# Fitting an antibody Fv to phage tail protein E

This site on phage tail protein E from Desulfovibrio poses a problem of shape: its central helix is rich in small residues, leaving little side chain to grip. A binder has to cover a shallow surface while satisfying the polar groups around it.

Target sequence: MEPIVIKLTVPLTHGAETITELRITRRPTAGDLRGVKISELTFDDIITVASRLVALPPSVLNTMDLSDFTELSGVIGAFFGSGQPTGMTL

Starting Fv: VH: EVQLVQSGAEVKKPGESLKISCKASGYTSTPLFIGWVRQMPGKGLEWMGIILPSWSVARYSPSFQGQVTISADKSISTAYLQWSSLKASDTAMYYCARAKNLLSPFSYWGQGTLVTVSS VL: DIQMTQSPSSLSASVGDRVTITCQASQDIFFFLNWYQQKPGKAPKLLIYDADKLQTGVPSRFSGSGSGTDFTLTISSLQPEDIATYYCQQPSLSHGTTFGQGTKVEIK

Folding the sequences together gives this model.
Amino acid sequence: MEPIVIKLTVPLTHGAETITELRITRRPTAGDLRGVKISELTFDDIITVASRLVALPPSVLNTMDLSDFTELSGVIGAFFGSGQPTGMTL
Amino acid sequence: EVQLVQSGAEVKKPGESLKISCKASGYTSTPLFIGWVRQMPGKGLEWMGIILPSWSVARYSPSFQGQVTISADKSISTAYLQWSSLKASDTAMYYCARAKNLLSPFSYWGQGTLVTVSS
Amino acid sequence: DIQMTQSPSSLSASVGDRVTITCQASQDIFFFLNWYQQKPGKAPKLLIYDADKLQTGVPSRFSGSGSGTDFTLTISSLQPEDIATYYCQQPSLSHGTTFGQGTKVEIK
Repeated sequence: MEPIVIKLTVPLTHGAETITELRITRRPTAGDLRGVKISELTFDDIITVASRLVALPPSVLNTMDLSDFTELSGVIGAFFGSGQPTGMTL
Repeated sequence: EVQLVQSGAEVKKPGESLKISCKASGYTSTPLFIGWVRQMPGKGLEWMGIILPSWSVARYSPSFQGQVTISADKSISTAYLQWSSLKASDTAMYYCARAKNLLSPFSYWGQGTLVTVSS
Repeated sequence: DIQMTQSPSSLSASVGDRVTITCQASQDIFFFLNWYQQKPGKAPKLLIYDADKLQTGVPSRFSGSGSGTDFTLTISSLQPEDIATYYCQQPSLSHGTTFGQGTKVEIK
């Protein structure tokens, strides 16, 4: 499956690494949604799911530029709609 | 720079199936979301749903869930809107529109596909 | 889920008049509010995004304002080519997308 790539306008720092893009390479699983209320998503919920999908700590993702976070949220939100499952049946 | 070209007008009878298309072209280096919007004659705009064609991930408006199918062929950057059994009340103009993500505006629109369903 | 109410439903104004259209959301949508113009027989066209940002190629007489639940589209000096129906629209991750019912603008 082709990854969804979100290029960051403001790079992130994680340890010694500089991160210039986020990559989503798989669909969320039930585990990725653990503790998340899909009917009333919060910014913390988005950070939580994103952290699991891109394998970065919430503390790193919390430093994102707001415009980058908005794009990430709008992409991840595709997986949380009412009317799940998606157009693909399990 | 992004262009959306929709399939041509359709005249159908109740009970018939239909699949209309929306082909995206132009610069597409960012994620491509395609939304579908209905406009009944003389009425306003109604969001039907949206799809990320690259992953075939679709979301539906509650009003349209189970009424239509939104699908895509990522190899040709095309989204589809499909009915298994048309009703006269499906007579409307159908637009597709492009967004970068679920929180972004519909910045590019197709020309519309007029669907007429009558006996 | 989220209802979008536009006011007025229609209006008639003279060339050069200042025109104000309002849009009210049934719950807080922050700044995620877009405005579209639809001329008769044409597809909608984006005018304003994220409450107050002017889309490229849109005349500067158009402006948007507001946040939270109350939003305004302003045409500072109405022109003959501004005859159209105007729609507000909110996108939401939890609630999906909703358009307002539209405001028809005519010239006296």

No binding is measured here; every structure and outcome comes from computational prediction. H: and L: mark the binder's heavy and light chains, each numbered sequentially, and unprefixed residues belong to the target. Each candidate is built on the reference, the best design so far, and compared with it.

## H:Phe33→Ile

H:Phe33, in CDR-H1, rests against Val75 and Ala78 on the helix. In the model, the isoleucine swap seems to diminish affinity sharply. No reliable binding pose emerges, and the starting design remains the reference. Isoleucine is still hydrophobic, but probably lacks the ring's reach and flat face.

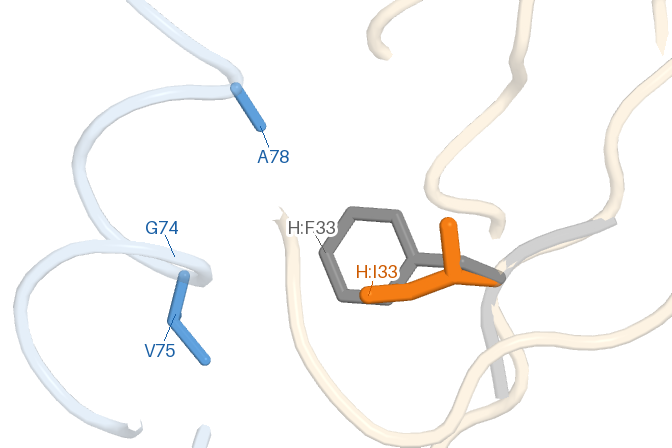
H:Phe33→Ile overlaid on the reference pose near Val75 and Ala78, with the old side chain gray, the new one orange and target residues blue. Only one of the repeated predictions is pictured each time, with dashes for its possible hydrogen bonds; the text follows the consensus of the predictions, so the two can differ.

## H:Leu103→Phe

H:Leu103, in CDR-H3, lies against Thr70 and Gly74. The predicted takeaway for phenylalanine: binding deteriorates badly. The model cannot place this candidate with confidence, so it is dropped. A larger, rigid ring may not fit where the loop runs so close to the helix.

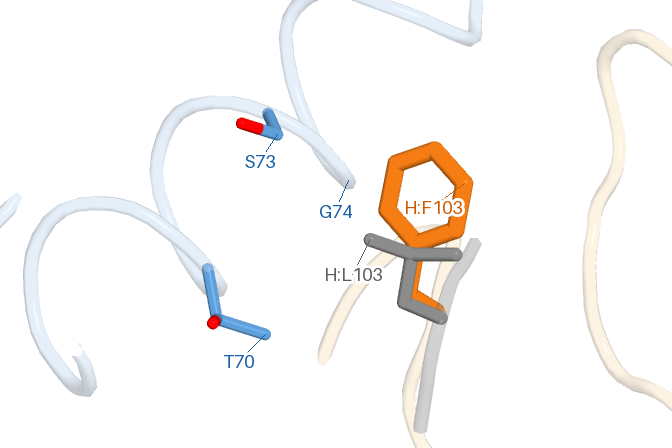
H:Leu103→Phe superposed on the reference pose beside Thr70, Ser73 and Gly74.

## H:Leu103→Phe and L:Leu93→Val

This candidate pairs the same swap over Thr70 and Gly74 with shortening L:Leu93, which touches Ser73 from CDR-L3. Predicted call: binding is greatly reduced. The pose is again uncertain, and neither swap is kept. Since the phenylalanine fares poorly alone, we learn only that valine does not rescue it.

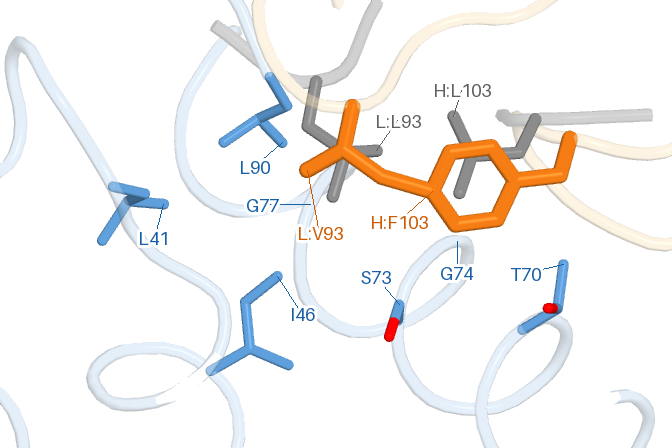
H:Leu103→Phe and L:Leu93→Val near Leu41, Ile46, Thr70, Ser73 and Gly74.

## H:Lys100→Arg and L:Ser94→Asn

H:Lys100, in CDR-H3, has no stable target contact, while L:Ser94, in CDR-L3, hydrogen-bonds to the Leu41 backbone. With both swaps applied, predicted binding is enhanced, and this candidate becomes the reference.

The pose shifts. H:Arg100 forms a salt bridge with Glu71, and neighboring H:Asn101 gains a hydrogen bond to the same glutamate. L:Asn94 retains the backbone bond and adds packing against Glu40 and Leu41. Arginine's long reach and forked tip suit a carboxylate, but either swap could account for the gain.

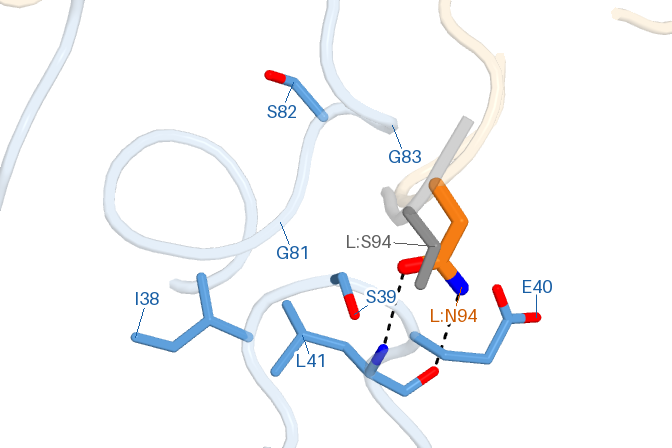
L:Ser94→Asn beside Ser39, Glu40 and Leu41.

## H:Arg59→His

H:Arg59, in CDR-H2, hydrogen-bonds to the Gly77 backbone and leans on Gly81. Once histidine replaces it, the binder is expected to grip far more loosely than the reference does, so arginine stays.

In a shifted pose, H:His59 touches Ala78 and bonds to its backbone instead. Carbonyls near a helix's C-terminal end favor positively charged donors, and the shorter, mostly neutral histidine is probably a poor substitute.

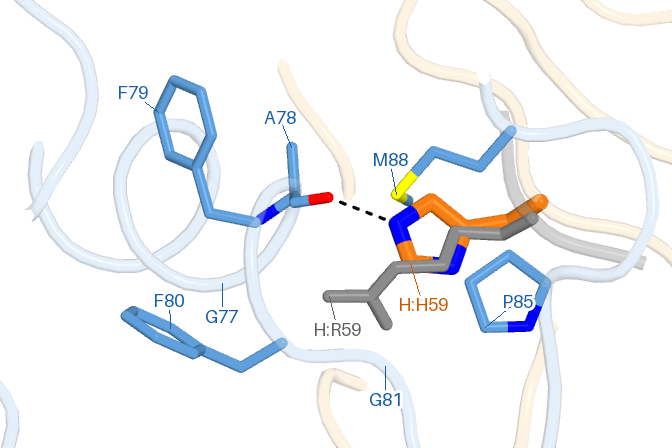
H:Arg59→His near Gly77, Ala78 and Gly81.

## H:Arg59→Tyr

Tyrosine now replaces the same arginine at Gly77 and Gly81. The modeled swap appears to impair binding severely. It yields no trustworthy pose and is set aside. Both replacement rings can donate a hydrogen bond, which suggests that this position also needs arginine's flexible reach or charge.

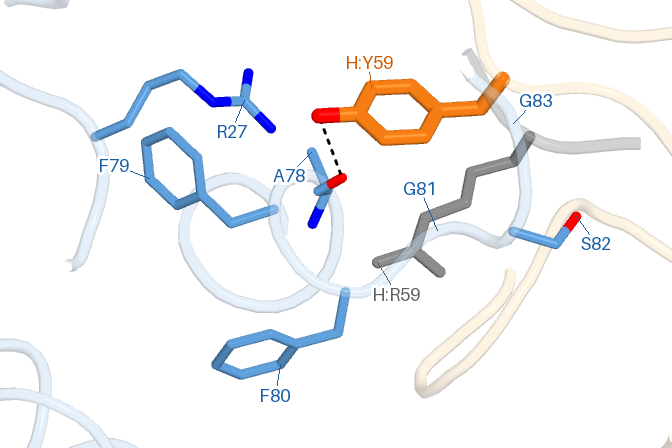
H:Arg59→Tyr near Ala78, Phe79, Phe80 and Gly81.

## H:Val57→Asn and H:Asn101→Leu

H:Val57, in CDR-H2, contacts Phe79; H:Asn101 bonds to Glu71 and sits against Gly74 and Val75. Together the swaps seem to diminish predicted affinity steeply. The complex is poorly defined, and both are discarded. One puts an amide against an aromatic ring and the other removes a hydrogen-bond donor, so either could be responsible.

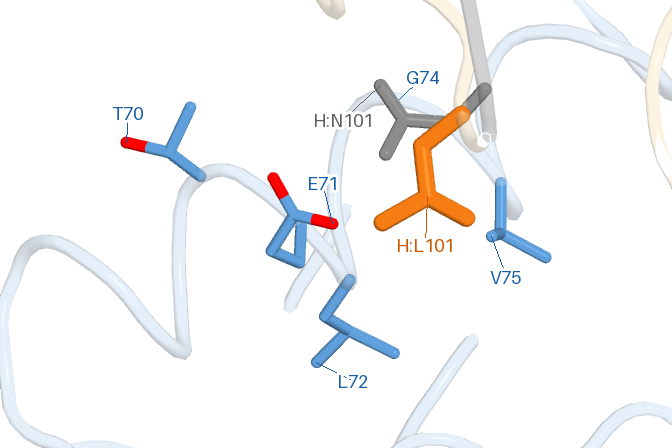
H:Asn101→Leu laid onto the reference pose near Glu71, Gly74 and Val75.

## H:Asn101→Arg and H:Leu102→Gln

H:Asn101 spans Glu71, Gly74 and Val75. Next to it, H:Leu102 covers Gly74, Gly77 and Ala78 and shares a backbone-to-backbone hydrogen bond with Gly74. The computed takeaway: binding deteriorates markedly. No convincing pose forms, and the reference stands. Arginine might crowd the helix despite complementing Glu71, or glutamine might bury an unsatisfied amide.

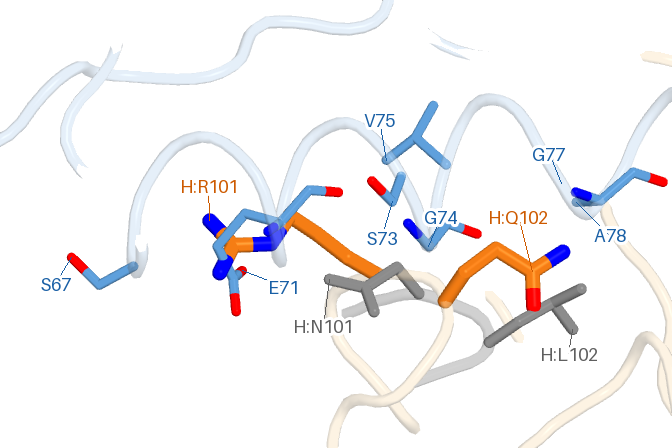
H:Asn101→Arg and H:Leu102→Gln overlaid on the reference pose by Glu71, Gly74, Gly77 and Ala78.

## H:Leu52→Arg and H:Arg59→Tyr

H:Leu52, in CDR-H2, only grazes Ile4, while H:Arg59 holds the Gly77 backbone and touches Gly81. The prediction for this pair is much weaker binding. The model finds no dependable arrangement, and neither swap carries forward. The tyrosine alone could explain this, so an arginine elsewhere in the loop apparently does not compensate.

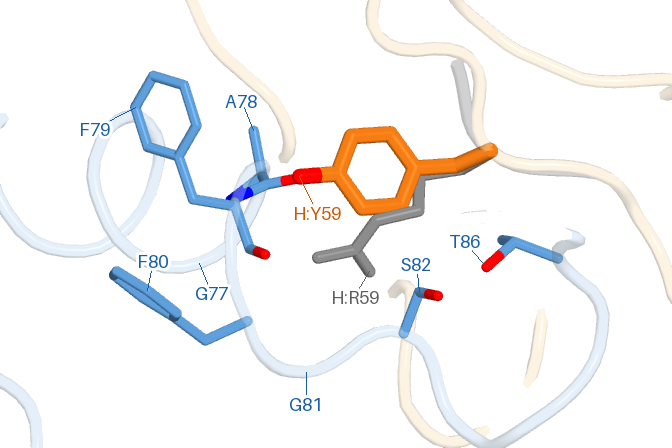
H:Arg59→Tyr superposed on the reference pose near Gly77, Ala78 and Gly81.

## H:Ala58→Ile and L:Phe32→Lys

H:Ala58, in CDR-H2, makes no lasting contact, and L:Phe32, in CDR-L1, meets Thr70. With these swaps applied, modeled binding improves, giving a new reference.

The pose moves, H:Ile58 just brushes Ala78, and L:Lys32 still lies against Thr70. Lysine's hydrocarbon stem can evidently supply that contact, perhaps leaving its charge in water. These small contact changes do not explain the gain or assign it to either swap.

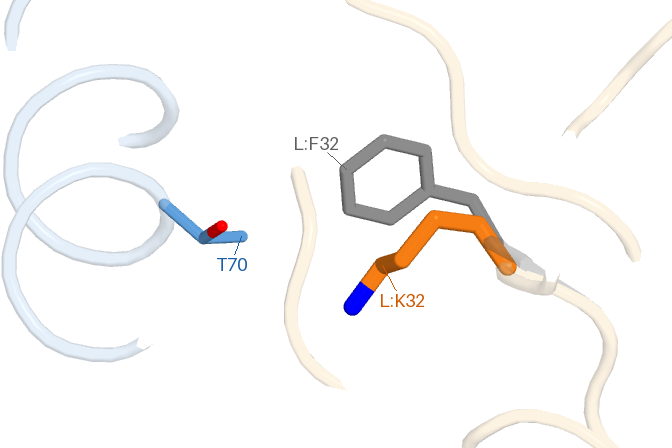
L:Phe32→Lys beside Thr70.

## H:Phe33→Asp, L:Leu93→Gly and L:Asn94→Gly

In the reference, H:Phe33 covers Ala78, L:Leu93 touches Ile46 and Ser73, and L:Asn94 meets Glu40 and Leu41, bonding to the latter's backbone. Once all three change, the predicted grip is far looser. The candidate has no credible pose and is dropped. Aspartate brings charge to a nonpolar patch, while two glycines remove packing and may slacken CDR-L3; their shares cannot be separated.

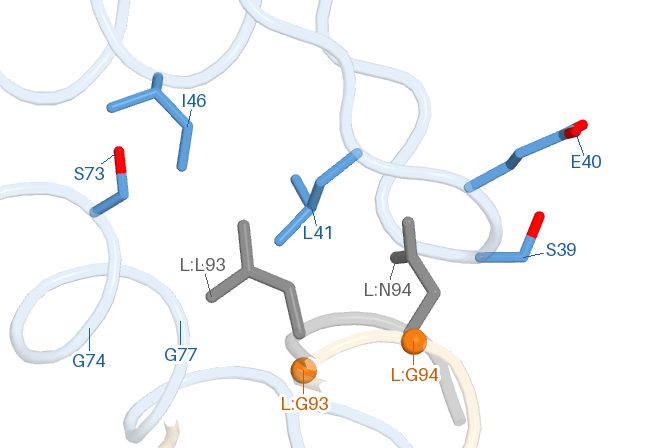
L:Leu93→Gly and L:Asn94→Gly laid onto the reference pose near Glu40, Leu41, Ile46 and Ser73.

## H:Pro53→Val, L:Pro91→Val and L:Leu93→Phe

Neither H:Pro53 in CDR-H2 nor L:Pro91 in CDR-L3 steadily contacts the target, whereas L:Leu93 reaches Ile46 and Ser73. Modeled together, the swaps appear to enhance binding, and all three enter the reference.

L:Phe93 keeps both contacts and adds Leu41, Ile76, Gly77 and Phe80. H:Phe33 also regains Val75, and H:Arg59 picks up Ala78 and Phe80. The ring plausibly fills a hydrophobic hollow that leucine only enters. The valines make no stable contacts, but replacing prolines can reshape loops, so they may contribute too.

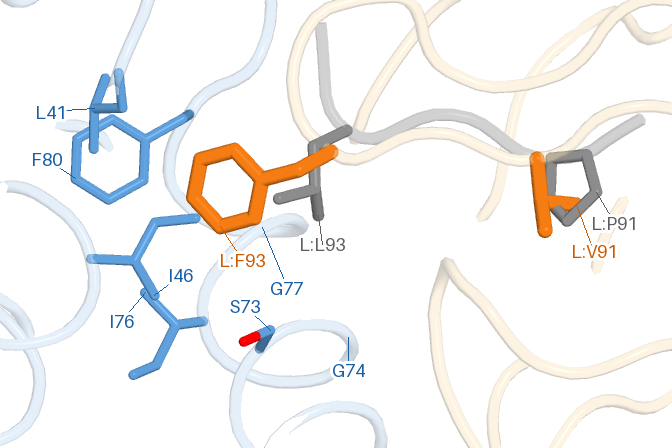
L:Leu93→Phe and L:Pro91→Val with Leu41, Ile46, Ile76 and Phe80.

## H:Leu52→Asn, H:Leu103→Phe and L:Phe30→Tyr

H:Leu52 now rests on Ile4, H:Leu103 on Thr70, Ser73 and Gly74, and L:Phe30, in CDR-L1, on Phe43. The combination seems to lower computed affinity drastically. Its placement is unreliable, and the reference is unchanged. H:Phe103 is the likeliest cause given its earlier showing, though the other swaps add polarity at hydrophobic contacts.

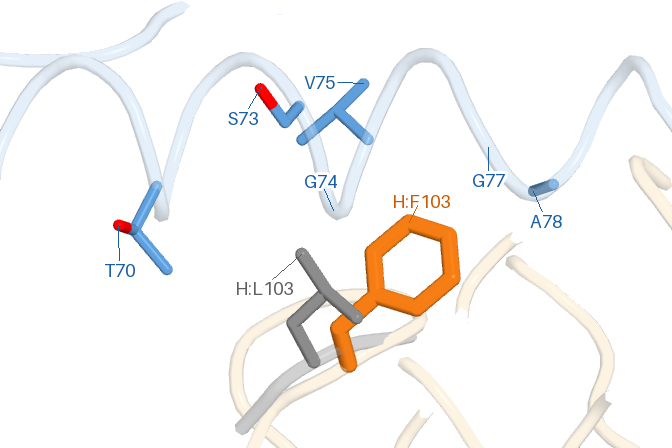
H:Leu103→Phe overlaid on the reference pose beside Thr70, Ser73 and Gly74.

## H:Val57→Trp, H:Arg59→Tyr and L:Lys32→Asn

H:Val57 contacts Ala78 and Phe79, H:Arg59 bonds to Gly77 while touching Ala78, Phe80 and Gly81, and L:Lys32 meets Thr70. The predicted takeaway: binding falls off heavily. No pose is well supported, and the swaps are abandoned. Losing the arginine may suffice, leaving the effects of the bulky tryptophan and shorter asparagine unknown.

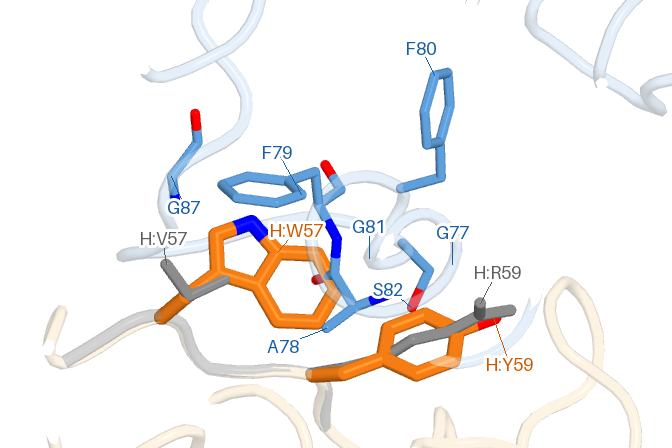
H:Val57→Trp and H:Arg59→Tyr superposed on the reference pose near Gly77, Ala78, Phe79 and Gly81.

## L:Thr97→Ile

L:Thr97, in CDR-L3, has no consistent target contact. Predicted call for isoleucine: it enhances binding, and the swap is kept. L:Ile97 makes no steady contact either, and L:Phe30 loses touch with Phe43. The contacts offer no explanation; better packing within the Fv is one possibility.

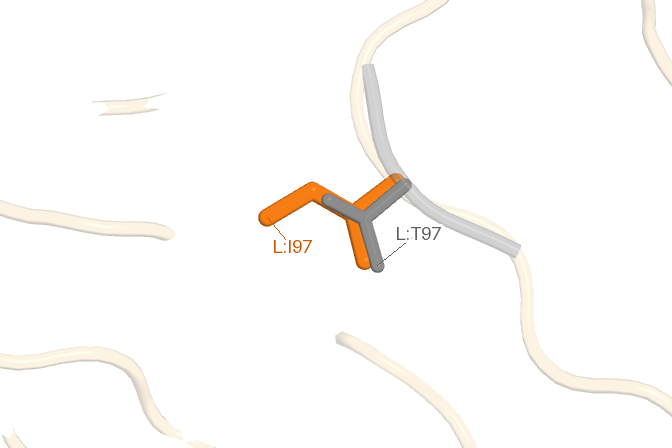
L:Thr97→Ile, with no target residue close enough to draw.

## What this target wants from a binder

That last candidate is the best overall, with a confidently modeled interface and much stronger predicted binding than the start. It carries H:Pro53→Val, H:Ala58→Ile, H:Lys100→Arg, L:Phe32→Lys, L:Pro91→Val, L:Leu93→Phe, L:Ser94→Asn and L:Thr97→Ile.

Final Fv: VH: EVQLVQSGAEVKKPGESLKISCKASGYTSTPLFIGWVRQMPGKGLEWMGIILVSWSVIRYSPSFQGQVTISADKSISTAYLQWSSLKASDTAMYYCARARNLLSPFSYWGQGTLVTVSS VL: DIQMTQSPSSLSASVGDRVTITCQASQDIFFKLNWYQQKPGKAPKLLIYDADKLQTGVPSRFSGSGSGTDFTLTISSLQPEDIATYYCQQVSFNHGITFGQGTKVEIK

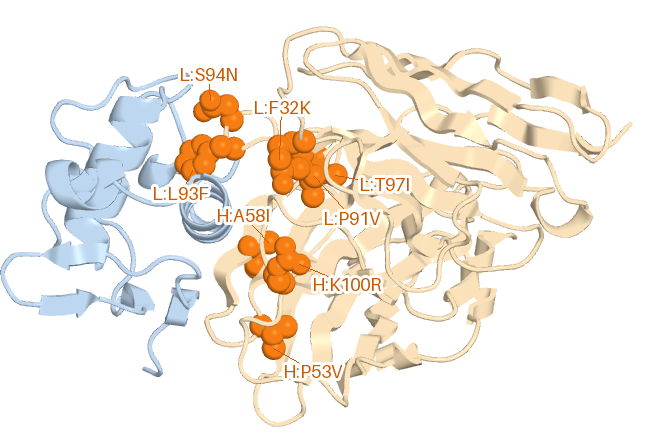
The final complex, with the target pale blue, the binder pale orange and side chains that differ from the start as orange spheres.

The predictions favor close nonpolar cover of the helix: an aromatic H:Phe33 over Val75 and Ala78, leucines at H:102 and H:103 around Gly74, and compact H:Val57 beside Phe79. A larger ring appears welcome at L:93, among Leu41, Ile46, Ile76 and Phe80. H:Trp55, never varied, spreads across Met1, Ile4, Ile24 through Arg27 and Phe79, with hydrogen bonds to Glu2 and Arg27.

The favored polar anchors are H:Arg59 at the Gly77 backbone, H:Arg100 and H:Asn101 at Glu71, and L:Asn94 at the Leu41 backbone. Positions outside direct contact, such as L:97, can matter too.

Single swaps argue against isoleucine at H:33, phenylalanine at H:103, and histidine or tyrosine at H:59. Less directly, the combined swaps suggest avoiding polar groups at nonpolar contacts and stripping CDR-L3 side chains down to glycine.